A glycine in a surface loop, offering bare backbone in place of a side chain, is the most distinctive residue of this site on the bacterial S4 domain-containing protein YaaA. The binder is an antibody Fv. All structures here are computer models, and every effect on binding is predicted from them, not measured.

Target sequence: MKIETEYIKLDSFLKAENIVASGGEAKIIIAEGGVRVNGEVETRRGRKLRPGDRVEAGGETLVVE

Starting design: VH: QVQLVQSGAEVKKPGASVKVSCKASGYTFTVYIMNWMRQAPGQGLEWMGWILGLRGKTKYADKFQGRVTFTLDTSISTAYMELSRLRSDDTAVYYCARSNPANGGILDYWGQGTLVTVSS VL: DVVMTQSPLSLPVTLGQPASISCRSSQSILKSNGYNELHWYLQKPGQSPQLLIYKVSNRASGVPDRFSGSGSGTDFTLKISRVEAEDVGVYYCMQALQIPYTFGQGTKLEIK

Structure prediction before any mutation:
């Protein structure tokens, strides 16, 4: 996904990439350890993602561009 | 404690369908992937696909595309695999196994297996 | 499809001796994040498979440290430093980089 801003929050990114349908679903999957950022489990839904960051979630590997 | 309990053995005729259930407990069902594998008698393991509990997203191995359907009933934490137009070479033990959606191929807990026998 | 080839297919071992199982993939299974999506399972007689090693070298919970994994790209190895009676069964490698996920043919470990 390409972003026009300096960053995108992890929960917003998951919603924008259709990994989740809502912020509530994003909160659940992040809290349960179902998301990795740059190879590490991320439990903060507000984690800032910048171009080049890699997200593993929903059986996918996604890159912020 | 994570547990996956599958439905009992089935005997089917060629051309029929079978639906195997996999009841999960001990974890948040909707946030994990449920994988389905099979193992023909005396043979190795074959991955059939997976379903993600949160959104019902599916991936099917091309070999089974059009014959297999994965579904969920989240109210009873149960995954289902339905295989249609059965043939004798579909005789196998069918397994469910869970994986984390960040690591979809790491099958950390498995069901006990369900023998499906297809014979005329 | 990625073909996974195990060697040997039958592995008789004397109790207390080391054992080694090879797994080769038909193409690299190195993920862009630097991890190889190569996992090992053990199926003991009459049981379901169980996770043994994930991402080449990480032992699953409860797996003794006599089990170790190594390799990269296309060539991977599972080693048991000293075989015990409870280690009997069929060992499978699996690639999970690409769907369909694929297993090796299995290596049957027996005590001779």

Heavy-chain residues carry H:, light-chain residues carry L:, and target residues have no prefix. Numbering is sequential along each chain. Each round builds on the current lead, the best design so far.

Round 1 changes H:Lys57 to Arg in CDR-H2, where the lysine forms a salt bridge with Glu60. The mutation is predicted to be neutral and is set aside. Arginine keeps the bridge, rests against Glu60 and hydrogen-bonds to the Gly58 backbone, but these extra contacts apparently add little.

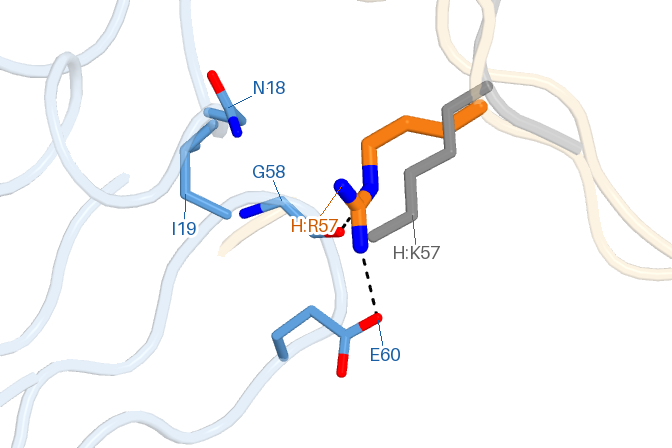
H:Lys57 to Arg near Gly58 and Glu60, with the old side chain gray, the new one orange and target residues blue. Dashes in these pictures mark polar contacts in a single prediction; the text counts only contacts that most of the models share.

Round 2 combines H:Lys57 to Arg with H:Asn103 to Gly in CDR-H3. The lysine pairs with Glu60, while the asparagine only grazes Arg36. Predicted binding is stronger, and both mutations enter the current lead. Arginine preserves the bridge and glycine makes no lasting contact, while H:Leu54 leaves Glu25 and H:Pro101 leaves Ile29. Since arginine alone is neutral, the glycine probably contributes, perhaps by letting the loop bend differently; the contacts do not explain the gain.

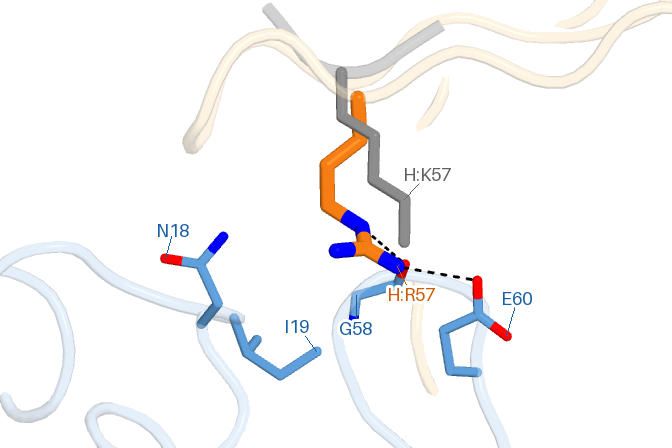
H:Lys57 to Arg in round 2, beside Gly58 and Glu60.

Round 3 changes H:Trp50 to Asn and H:Lys59 to His, both in CDR-H2. The tryptophan lies against the loop glycine, Gly59, and the lysine bridges to Glu60. The result is a large predicted loss, so neither is kept. The complex cannot be modelled with confidence. Losing either the broad ring or the positive charge could be responsible.

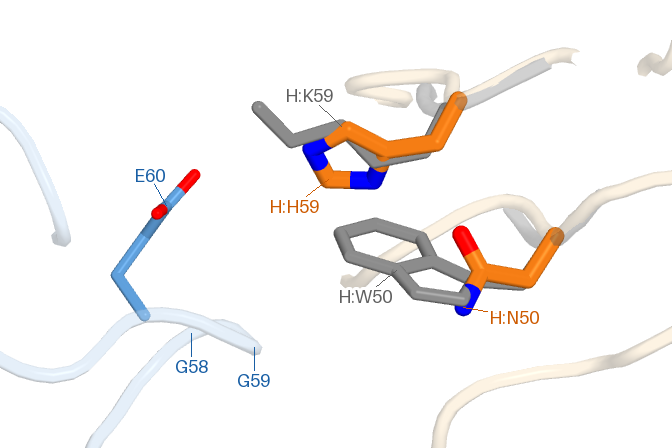
H:Trp50 to Asn and H:Lys59 to His, laid onto the earlier pose near Gly58, Gly59 and Glu60.

Round 4 pairs H:Thr28 to His in CDR-H1 with H:Ala102 to Trp in CDR-H3. The threonine hydrogen-bonds to Glu32; the alanine nestles among Gly34, Val35, Arg36 and Glu56, with a backbone hydrogen bond to Arg36. The pair is predicted to weaken binding and is dropped. No reliable binding arrangement emerges. Tryptophan may crowd the alanine's niche, but the two effects cannot be separated.

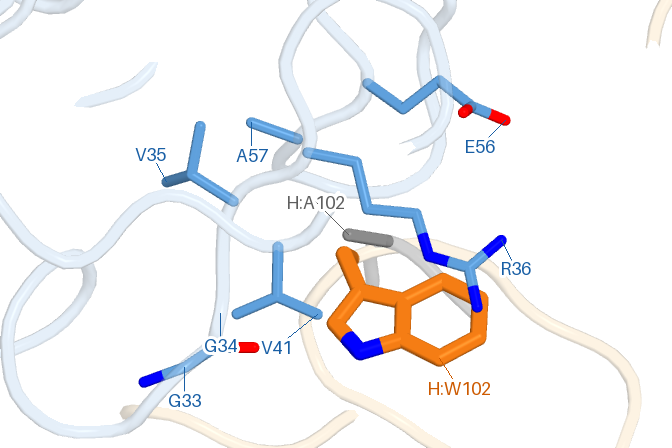
H:Ala102 to Trp among Gly34, Val35, Arg36 and Glu56.

Round 5 changes H:Tyr32 to Phe, at a CDR-H1 position with no persistent target contact. Predicted binding is essentially unchanged, and tyrosine stays. Phenylalanine brushes Glu32 and H:Leu54 regains Glu25, so the tyrosine hydroxyl seems to matter little.

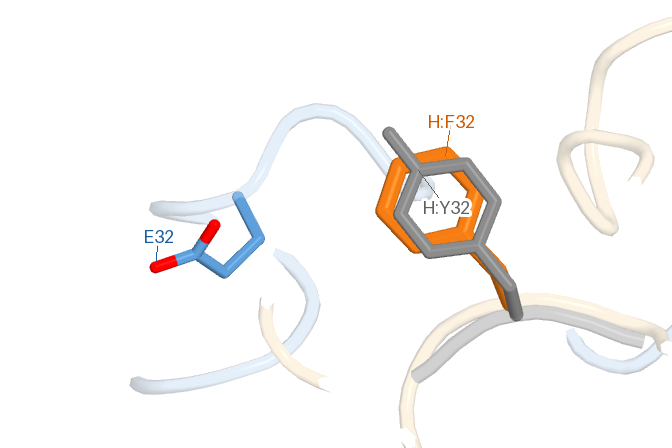
H:Tyr32 to Phe beside Glu32.

Round 6 tries H:Pro101 to Leu in CDR-H3. The proline sits against Gly58, and its backbone hydrogen-bonds to that of Gly59. This is predicted to be strongly deleterious, and proline is retained. The variant has no dependable placement on the target. Proline's ring may hold the loop in the shape that the backbone bond requires.

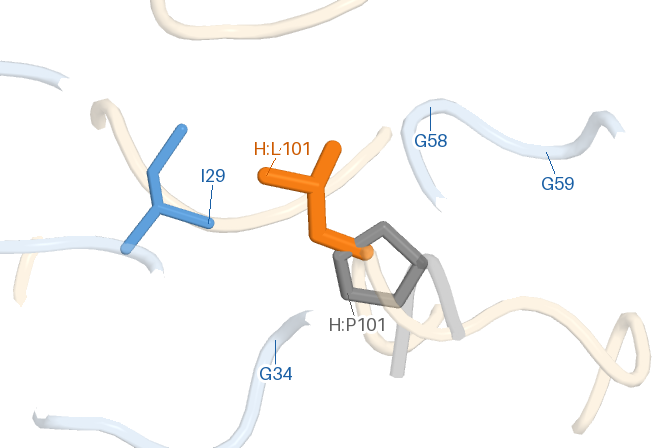
H:Pro101 to Leu near Ile29, Gly34, Gly58 and Gly59.

Round 7 changes H:Pro101 to His, at the same contact with Gly58 and Gly59. Predicted binding is far weaker, leaving the current lead in place. Again the model settles on no trustworthy complex. A polar ring fares like a hydrophobic chain, suggesting that proline's compactness and rigidity are what count.

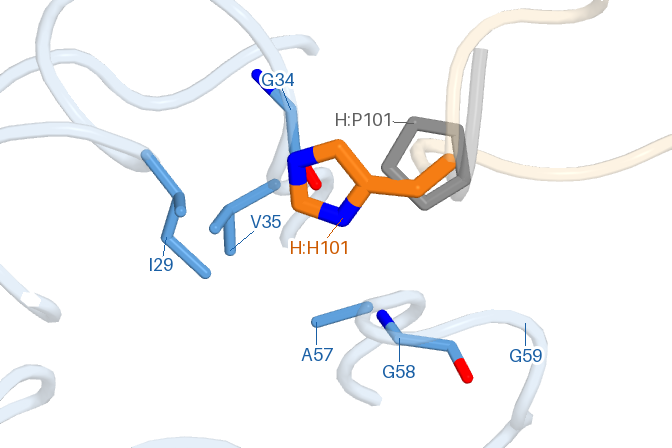
H:Pro101 to His, laid onto the earlier pose near Gly34, Gly58 and Gly59.

Round 8 takes H:Trp50 to His, replacing the ring that covers Gly59. A large loss is predicted, and the mutation is discarded. The binding geometry is too uncertain to read, but histidine's smaller, more polar ring plausibly covers the exposed backbone less well.

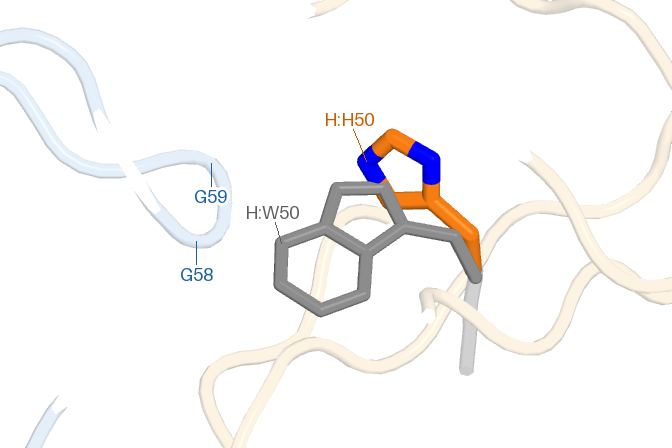
H:Trp50 to His beside Gly58 and Gly59.

Round 9 changes H:Gly104 to Pro in CDR-H3, where the glycine has no consistent contact with the target. The mutation is predicted to be beneficial and joins the current lead. Proline now presses against Gly59. It probably both adds contact surface and restrains a flexible stretch of the loop.

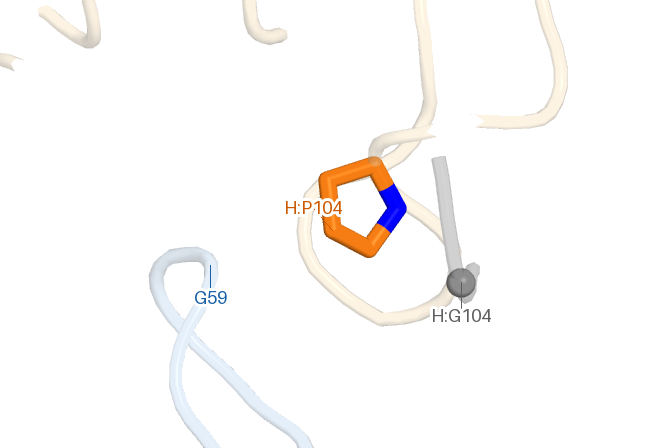
H:Gly104 to Pro beside Gly59, with the old binder laid onto the new pose.

Round 10 changes H:Trp50 to Gln, again replacing the side chain over Gly59. This is predicted to weaken binding greatly, so tryptophan remains. Glutamine finds no stable contact, and the antibody sits differently on the target. With asparagine and histidine also appearing in large predicted losses, the position seems to need a broad, mostly nonpolar face.

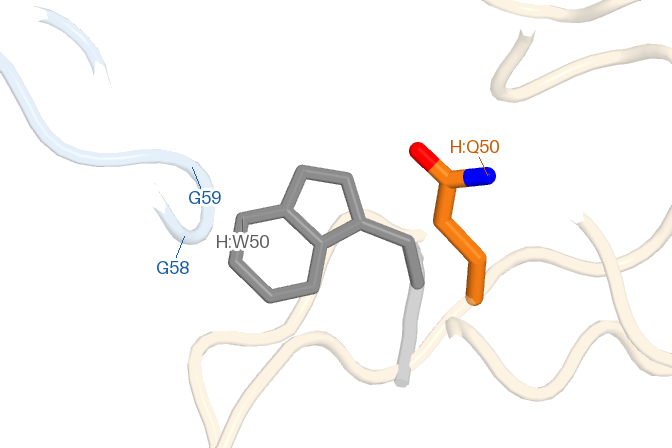
H:Trp50 to Gln beside Gly58 and Gly59.

Round 11 tries H:Ala102 to Tyr, where alanine touches Gly34, Val35, Arg36 and Glu56. Predicted binding is much weaker, and alanine is kept. No convincing complex forms in the model. As with tryptophan, an aromatic ring probably lacks room here, although size alone does not explain why this loss exceeds that of round 4.

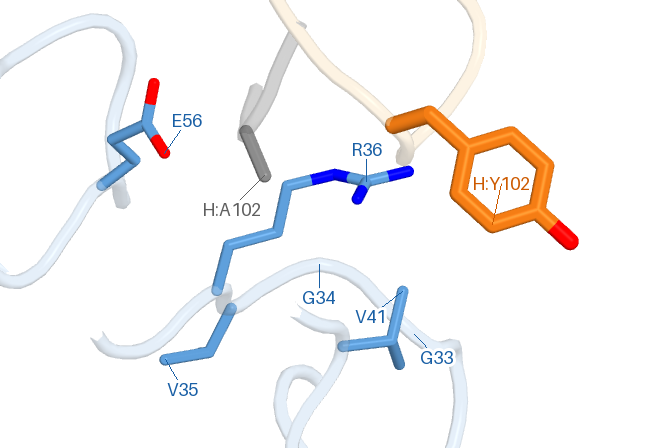
H:Ala102 to Tyr, laid onto the earlier pose among Gly34, Val35, Arg36 and Glu56.

Round 12 changes H:Ile106 to Glu in CDR-H3, where isoleucine makes no sustained target contact. The outcome is a predicted gain, and glutamate is carried forward. It forms a salt bridge with Arg36. Elsewhere, L:Lys55 bridges to Glu56 and H:Pro101 meets Gly34, while L:Ser32 loses a hydrogen bond to Arg54. The new charge pair likely drives the gain, and may also offset repulsion between Arg36 and nearby L:Lys55.

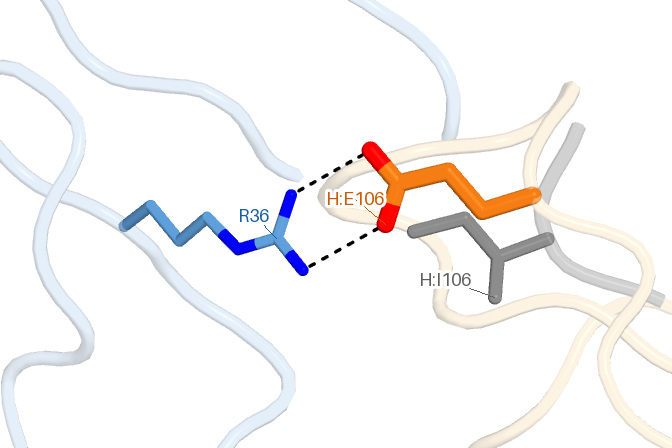
H:Ile106 to Glu beside Arg36.

Round 13 returns H:Arg57 to Lys; the arginine bridges to Glu60 and hydrogen-bonds to the Gly58 backbone. The reversal is predicted to be neutral, so arginine stays. Lysine makes both interactions and also leans on Glu60. Either positive side chain seems to serve, which supports crediting H:Gly103 in round 2.

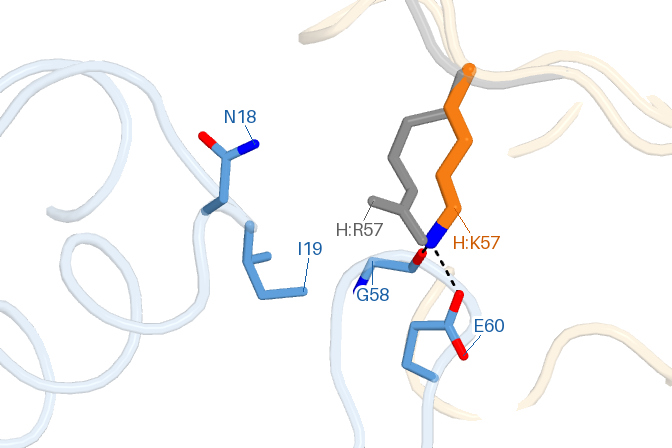
H:Arg57 to Lys near Gly58 and Glu60.

Round 14 combines H:Val31 to Arg in CDR-H1 with H:Arg55 to Tyr in CDR-H2. The valine contacts the helix residues Ile29 and Glu32, and the arginine lies along Ile19, Val20 and Ala21. Together they are predicted to be strongly deleterious, and neither mutation is adopted. H:Arg31 gains a salt bridge to Glu32 but misses Ile29, while H:Tyr55 keeps its neighbours and hydrogen-bonds to the Val20 and Ala21 backbones. Meanwhile H:Thr28 loses Glu32, H:Leu54 loses Ile29 and H:Pro101 loses Gly34. The new polar bonds apparently cannot repay the disturbed fit, though neither mutation can be blamed alone.

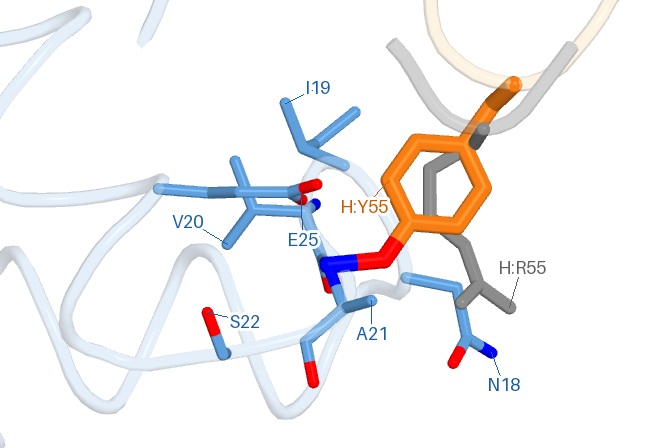
H:Arg55 to Tyr along Ile19, Val20 and Ala21.

Round 15 pairs H:Ala102 to Pro with L:Tyr35 to Phe in CDR-L1. The alanine touches Val35, Arg36 and Glu56, and the tyrosine rests on Glu56 and Thr61. Predicted binding falls sharply, and the current lead stands. Proline reaches Gly34, Val35 and Arg36 but not Glu56, and phenylalanine holds no lasting contact. H:Pro101 leaves Gly34, H:Pro104 leaves Gly59, and the bridge from L:Lys55 to Glu56 breaks. A distorted CDR-H3, the missing hydroxyl or both could be the cause.

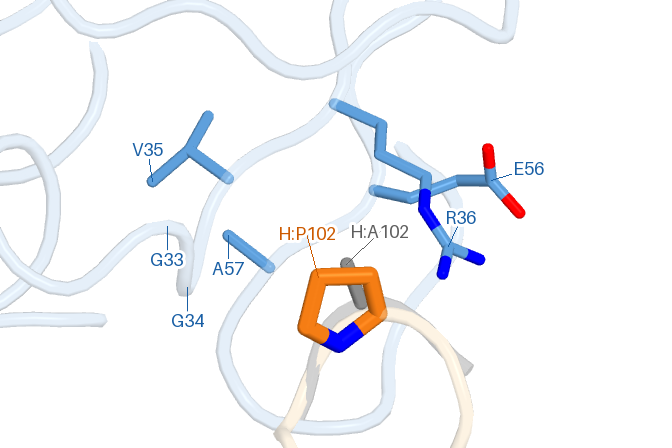
H:Ala102 to Pro among Gly34, Val35, Arg36 and Glu56.

The best design overall comes from round 12 and carries H:Lys57 to Arg, H:Asn103 to Gly, H:Gly104 to Pro and H:Ile106 to Glu. Its predicted binding is far stronger than that of the starting design, and its interface is modelled with moderate confidence.

Final design: VH: QVQLVQSGAEVKKPGASVKVSCKASGYTFTVYIMNWMRQAPGQGLEWMGWILGLRGRTKYADKFQGRVTFTLDTSISTAYMELSRLRSDDTAVYYCARSNPAGPGELDYWGQGTLVTVSS VL: DVVMTQSPLSLPVTLGQPASISCRSSQSILKSNGYNELHWYLQKPGQSPQLLIYKVSNRASGVPDRFSGSGSGTDFTLKISRVEAEDVGVYYCMQALQIPYTFGQGTKLEIK

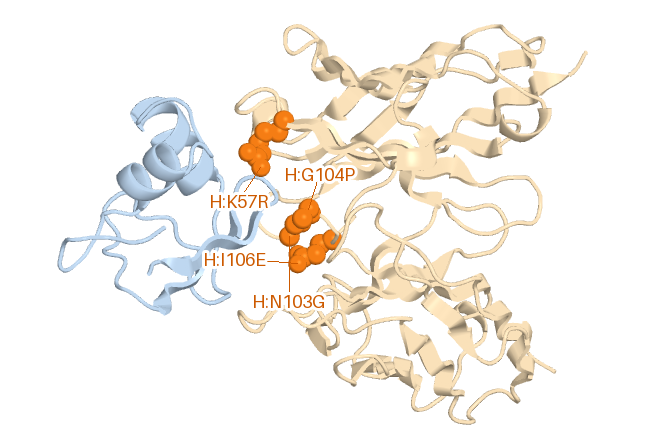
The whole final complex, with the target pale blue, the binder pale orange and side chains that differ from the start as orange spheres.

Against this target, the predictions favor a close fit around Gly58 and Gly59: a broad tryptophan at H:50 and compact prolines at H:101 and H:104, with a small alanine at H:102 and glycine at H:103 between them. Around that core they favor complementary charges, with glutamate at H:106 facing Arg36 and either lysine or arginine at H:57 facing Glu60. Paired mutations suggest, less firmly, preserving H:Lys59, L:Tyr35 and the nonpolar contacts of H:Val31 and H:Leu54 with Ile29. The predictions disfavor smaller polar residues at H:50, replacing H:Pro101, aromatic rings at H:102, and new polar bonds gained at the expense of the existing fit.